Student: Which surface of the target, a tail assembly chaperone, does this 83-residue minibinder cover?

The target sequence is: MTKTLSLSDLNARAASEKAFEFEYLIEGEGTGVFISVLGQHCASVAKAINAEVNDRRRKQAVAAARNAKARPDSAEYEPIEDDIAFGQRLAALRITGWRGIAEDFTPERALQLCQDNPDVASQALDASNNLANFMKPSPAK

The starting binder is: MISLKELLSFPGAKRILKRLLKKFARKVAKGEDIEDSAEEFIKEFKKKVSKYPDDPEFDKEDESYFRLIFIAFLEYFNVSKNN

Tutor: It covers a mostly helical surface that mixes hydrophobic residues, such as Ile80, Ile84, Phe86 and Leu125, with charged ones, such as Arg94, Asp119 and Asp126. The binder's fourth helix makes most of the contacts, with help from its first two. All structures and binding effects here are computed estimates that experiments would have to confirm.

Student: Is the first step, R67I, bad news for binding?

Tutor: Yes, predicted binding is weaker. Arg67, in the binder's fourth helix, forms a salt bridge with target Asp126, whereas isoleucine rests against target Ser122. A hydrophobic side chain probably suits this polar spot less well. The starting design remains the baseline, the best so far, on which each step builds.

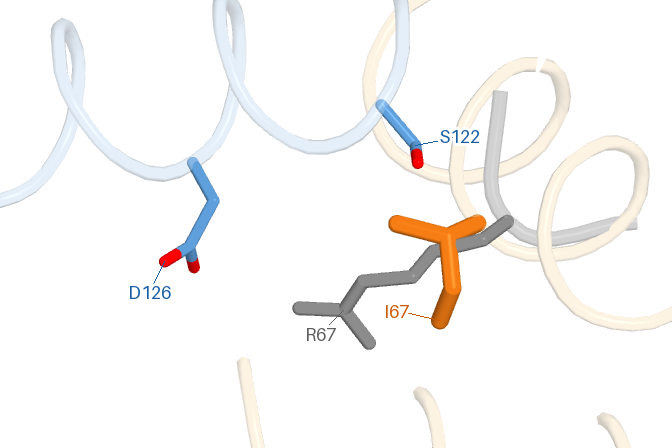
R67I is shown with the old side chain in gray, the new one in orange, and target Ser122 and Asp126 in blue. Each close-up shows one of several predicted models, with close polar atoms joined by dashes; some don't hold up in repeat predictions, and the text doesn't count them.

Student: How does K60F with V79Y look for binding?

Tutor: Very poor: predicted binding deteriorates sharply, and both are dropped. At opposite ends of the fourth helix, binder Lys60 pairs with target Asp119 and touches Glu27, while binder Val79 meets target Val53. The variant has no reliable placement on the target. Lost charge or added bulk could be responsible, but the mutations cannot be judged separately.

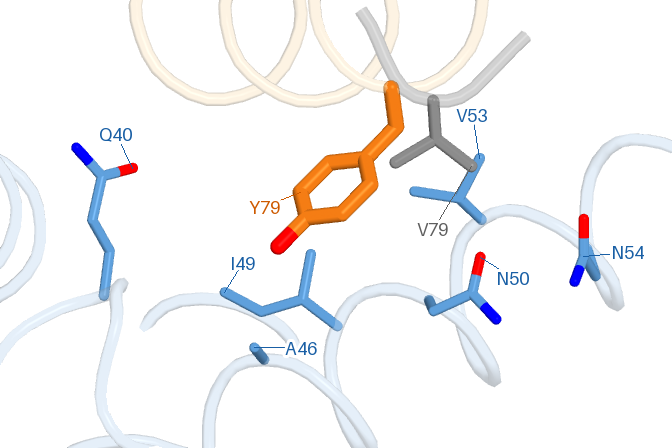
V79Y is shown with target residues including Ile49, Asn50 and Val53.

Student: Assuming the Y65I variant were built, would it beat the baseline at binding?

Tutor: Probably not; it is predicted to fall short. Isoleucine touches target Ile84 and Pro118 just as the fourth-helix tyrosine does, but binder Lys5, Val79 and Ser80 lose packing contacts. The smaller, branched side chain may subtly change how the helix sits. The tyrosine stays.

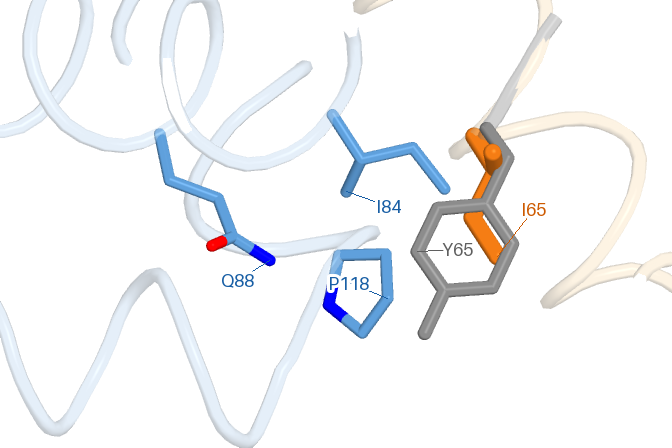
Y65I is shown with target Ile84, Gln88 and Pro118.

Student: Does the F73Y variant retain less affinity than the baseline?

Tutor: No, it is predicted to hold more, and it becomes the baseline. Neither ring at this fourth-helix position keeps steady contact with the target, so the added hydroxyl presumably acts indirectly. Binder Lys5 trades packing against target Ile84 for a salt bridge with Glu81, and binder Ile69 reaches target Asp83, though other contacts lapse.

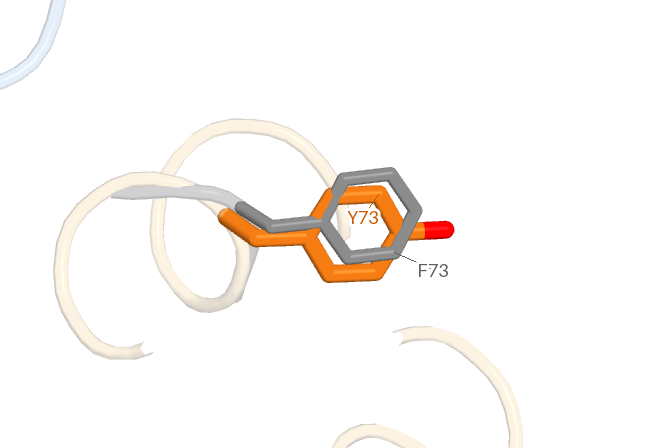
F73Y is shown with no target residue near enough to draw.

Student: Is S64A bad news for binding?

Tutor: Neither good nor bad in the prediction, so the serine stays. Binder Ser64, in the fourth helix, touches target Pro118 and hydrogen-bonds to Asp119. Alanine keeps only the proline contact, suggesting that the hydrogen bond adds little, perhaps because water can replace it.

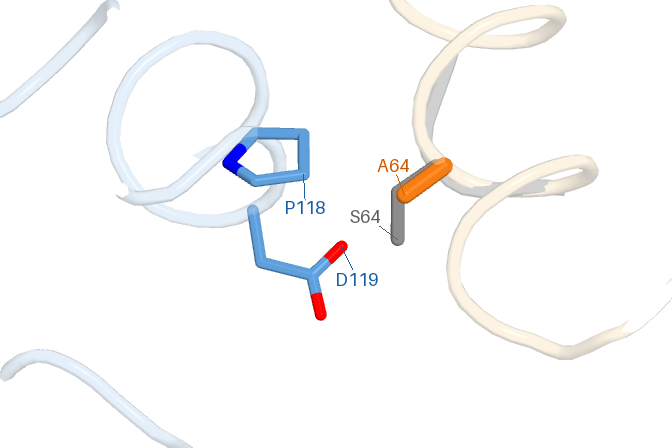
S64A is shown with target Pro118 and Asp119.

Student: How does L68Q look for binding?

Tutor: Poor, with a large predicted loss, so it is discarded. Binder Leu68, midway along the fourth helix, lies against target Gly87 and Ala121. Such small residues leave room for a hydrophobic side chain to nestle in. Glutamine yields no dependable bound structure, plausibly because burying its polar amide there is costly.

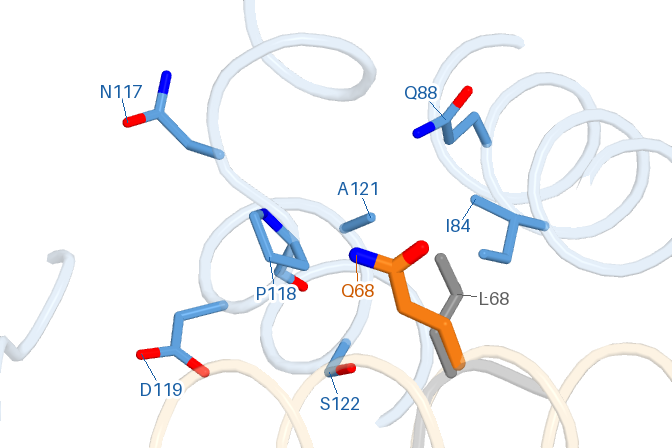
L68Q is laid onto the earlier design's pose, with target residues including Ile84, Pro118 and Ala121.

Student: If the L8S variant were built, would it outdo the baseline?

Tutor: Most likely, yes. Predicted binding improves, and L8S joins F73Y in the baseline. In the binder's first helix, Leu8 leans on target Ile80, whereas serine hydrogen-bonds to target Glu81. Binder Lys5 loses its bridge to that glutamate, but binder Leu4 gains target Ile84, and binder Lys14 pairs with target Glu78. A small polar residue may let this edge settle better.

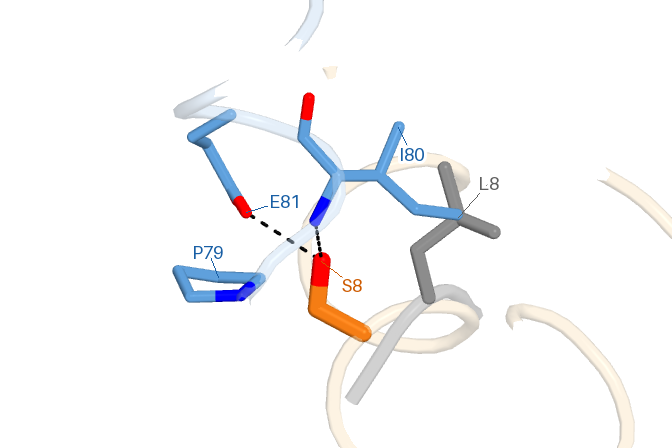
L8S is shown with the old binder laid onto the new pose, beside target Pro79, Ile80 and Glu81.

Student: Does the E75D variant retain less affinity than the baseline?

Tutor: No, its computed affinity is about the same, and it is not adopted. The shorter acid keeps the fourth helix's salt bridge to target Arg94 and adds a hydrogen bond to Asn129. Binder Arg67 loses its bridge to target Asp126, so the changes may offset each other.

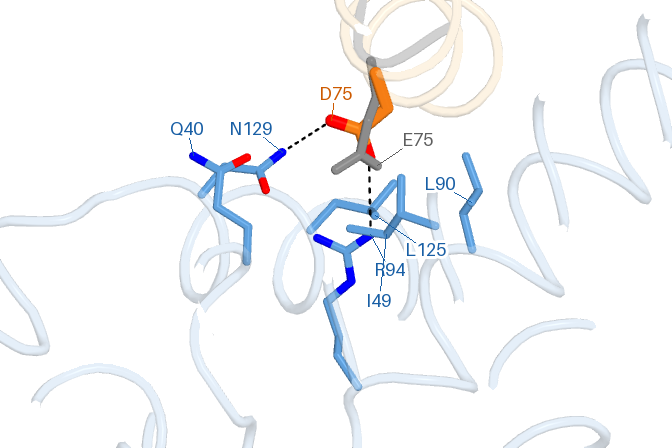
E75D is shown with target residues including Leu90, Arg94 and Asn129.

Student: Is S8L together with E75R bad news for binding?

Tutor: Yes, predicted binding is far worse, and neither is kept. No trustworthy complex emerges. Leucine cannot make the serine's hydrogen bond to target Glu81, and arginine puts a positive charge where binder Glu75 pairs with target Arg94. Repulsion is plausible, but the pair also undoes an earlier gain, so the blame cannot be divided.

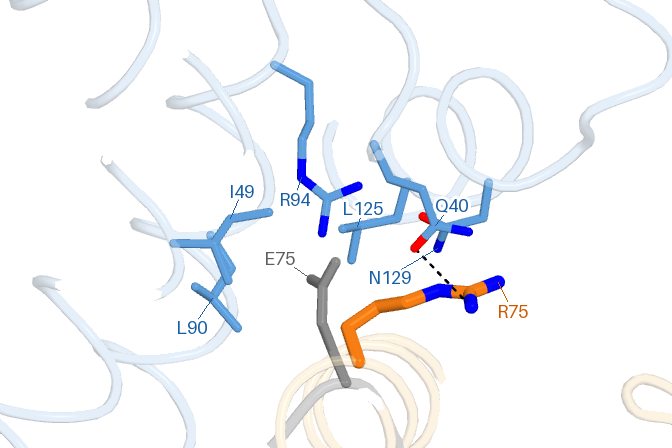
E75R is shown with target residues including Ile49, Arg94 and Asn129.

Student: How does S8Y look for binding?

Tutor: Poor; modelled binding deteriorates, and the serine stays. Tyrosine spreads across target Ile80, Glu81 and Ile84 but gives up the hydrogen bond to Glu81. With leucine also trailing serine, this position seems to prefer a small polar group over broader packing.

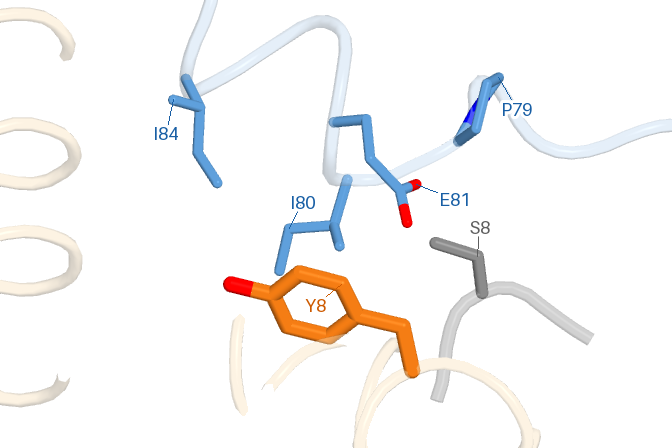
S8Y is shown with target Pro79, Ile80, Glu81 and Ile84.

Student: Assuming the S80V variant were built, would it beat the baseline?

Tutor: Probably not; they are predicted to be even, so the baseline stands. Near the end of the binder's fourth helix, serine and valine both rest against target Arg57. Contacts elsewhere come and go, and the extra hydrophobic surface apparently earns nothing beside this charged residue.

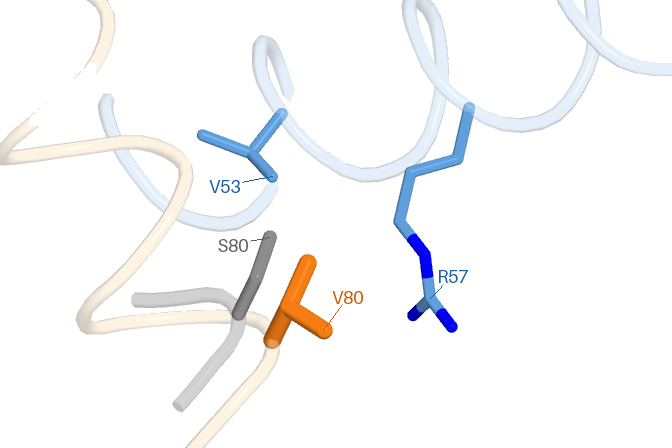
S80V is shown with target Val53 and Arg57.

Student: Does the K5N variant hold less affinity than the baseline?

Tutor: No, it is expected to hold about the same, and the lysine remains. In this baseline, Lys5 of the binder's first helix only grazes target Glu81, as does asparagine. With their salt bridge already gone, removing the charge probably costs little.

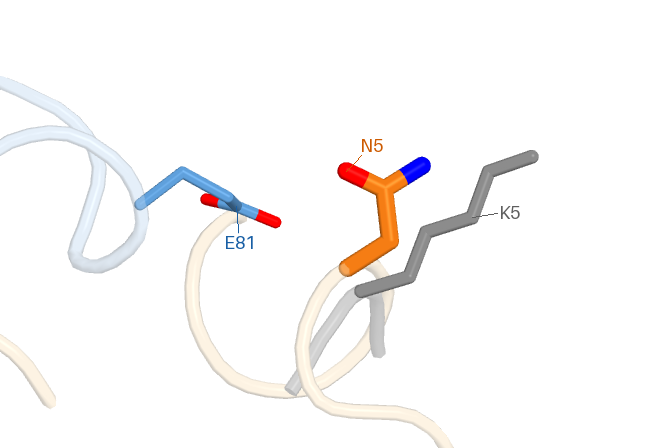
K5N is shown with target Glu81.

Student: Is R67L bad news for binding?

Tutor: Yes, the predicted loss is large, and the arginine stays. Leucine cannot pair with target Asp126, and the variant finds no convincing binding position. Both hydrophobic replacements fare badly, yet E75D loses the same bridge without penalty. Arginine's polar character may therefore matter beyond that one pairing.

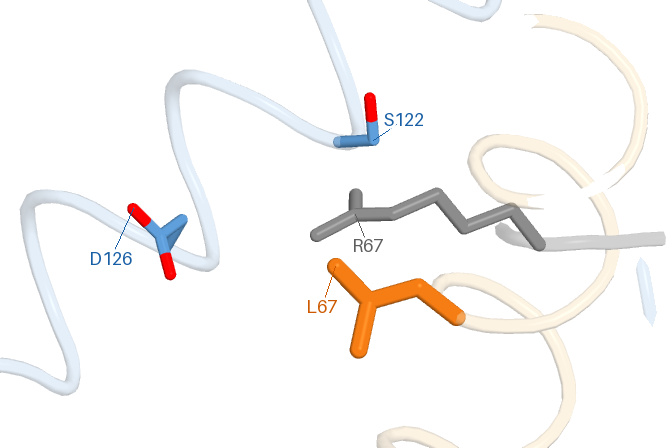
R67L is shown with target Ser122 and Asp126.

Student: How does I71F look for binding?

Tutor: Unremarkable, with predicted binding about unchanged, so it is not kept. Binder Ile71, in the fourth helix, sits against target Leu125. Phenylalanine preserves that contact and reaches target Ser122, while binder Arg67 again loses its salt bridge. There appears to be room for a larger hydrophobic group, but no net reward.

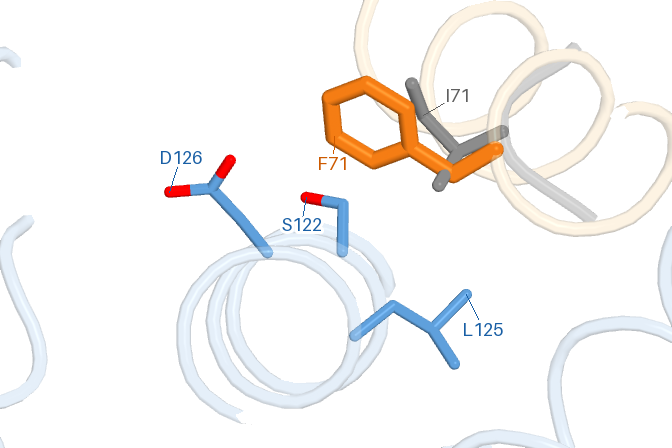
I71F is shown with target Ser122, Leu125 and Asp126.

Student: Would a variant built with both S64A and E75D beat the baseline?

Tutor: Probably not; the prediction puts them level, and neither is carried forward. Alanine gives up the hydrogen bond to target Asp119. Aspartate holds target Arg94, touches Ile49 and Leu90, and hydrogen-bonds to Asn129, while binder Arg67 parts from target Asp126. Each mutation is neutral alone, and combining them reveals no hidden benefit.

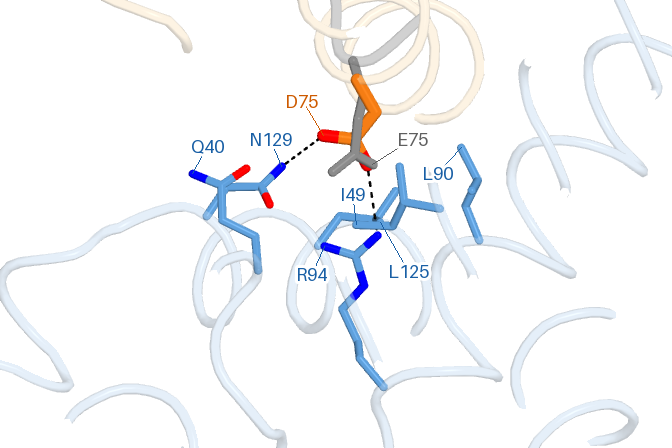
E75D is shown with target residues including Ile49, Leu90, Arg94 and Asn129.

Student: Does the I71S variant retain less affinity than the baseline?

Tutor: Yes, far less by prediction, so the isoleucine stays. Serine scarcely reaches target Leu125, and binder Lys14 loses its salt bridges to target Glu78 and Asp83. New contacts elsewhere do not compensate. Since phenylalanine is tolerated, the likely requirement is enough hydrophobic bulk to cover that leucine.

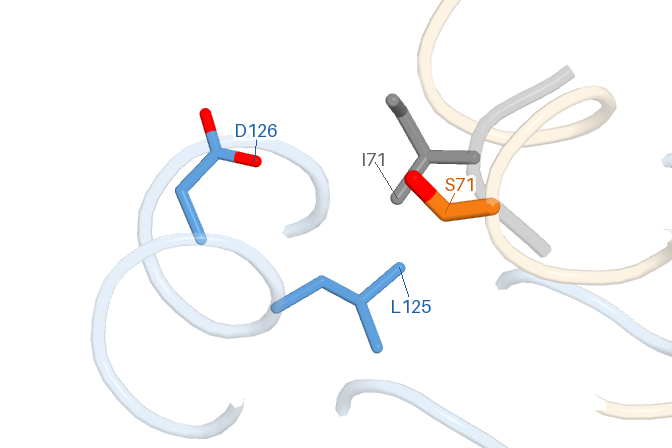
I71S is shown with target Leu125 and Asp126.

Student: Is K5R with L68Q bad news for binding?

Tutor: Yes, computed binding falls steeply, and both are rejected. Arginine keeps the charge at a position that only brushes target Glu81, while glutamine replaces the leucine lying against target Gly87 and Ala121. The complex cannot be modelled with confidence. L68Q does similar damage alone, so it is the likely cause, and K5R does not rescue it.

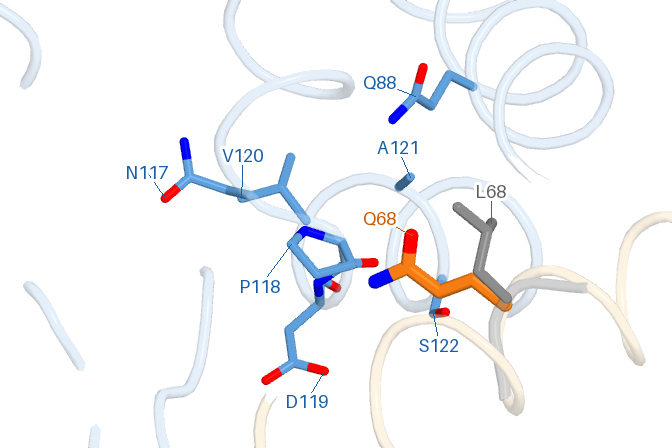
L68Q is laid onto the earlier design's pose, with target residues including Gln88, Ala121 and Ser122.

Student: How does Y65L with F66I look for binding?

Tutor: Promising: predicted binding improves, and both fourth-helix mutations enter the baseline. Binder Leu65 keeps the tyrosine's contacts with target Ile84 and Pro118. Binder Phe66 only skims target Ile80, and isoleucine there has no lasting target contact. Nearby, binder Glu61 gains target Pro118, and binder Ser64 hydrogen-bonds to target Ser122. The smaller side chains may seat the helix better, but Y65I warns that shrinking alone is not enough, and neither mutation can take sole credit.

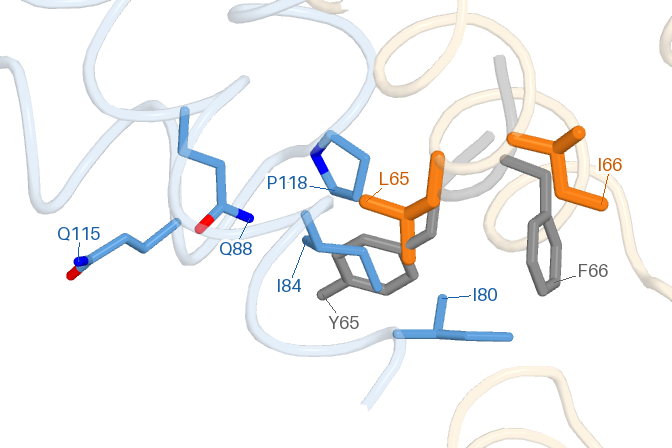
Y65L and F66I are shown with target residues including Ile80, Ile84 and Pro118.

Student: Assuming the F45Q variant were built, would it beat the baseline?

Tutor: Probably not; it is predicted to fall far short, and it is dropped. Neither residue at this third-helix position steadily touches the target, yet the binder shifts. Its Ser8 loses target Ile80 and Glu81, while its Met1 meets target Gly100, Ile101 and Ala102. The phenylalanine may support the binder's own fold, though the interface contacts cannot establish that.

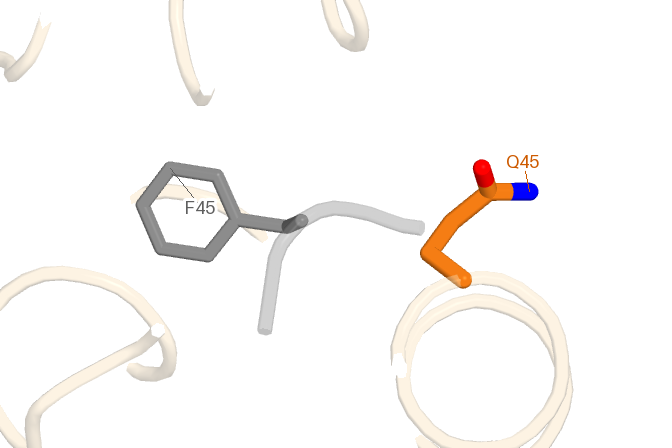
F45Q is shown with the old binder laid onto the new pose and no target residue near enough to draw.

Student: Which design is best overall?

Tutor: The one carrying L8S, Y65L, F66I and F73Y. It is predicted to bind far better than the start, with a confidently modelled interface.

Its sequence is: MISLKELSSFPGAKRILKRLLKKFARKVAKGEDIEDSAEEFIKEFKKKVSKYPDDPEFDKEDESLIRLIFIAYLEYFNVSKNN

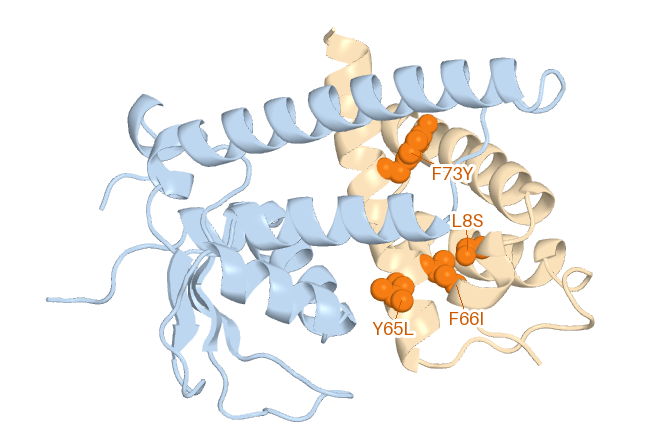
The final complex shows the target in pale blue and the binder in pale orange, with the L8S, Y65L, F66I and F73Y side chains as orange spheres.

Student: What does this target want from a binder?

Tutor: The predictions favor a helix with a hydrophobic face: binder Leu68 against target Gly87 and Ala121, isoleucine or phenylalanine at binder position 71 over target Leu125, and binder Leu65, introduced alongside Ile66, against target Ile84 and Pro118. Binder Ala72 and Tyr76 extend that face onto target Phe86, though no step tests them.

Around it, they favor polar partners: binder Arg67 near target Asp126, an acid of either length at binder position 75 facing target Arg94, and a small serine at binder position 8 for target Glu81. Away from direct contact, they prefer Tyr73 and Phe45 in the binder, while its positions 5, 64 and 80 tolerate the single mutations tried.

They argue against polar residues at binder positions 68 and 71, hydrophobic ones at 67, bulk at 8, isoleucine at 65 and glutamine at 45. E75R, K60F and V79Y also warrant caution, although the evidence against them comes only from paired mutations.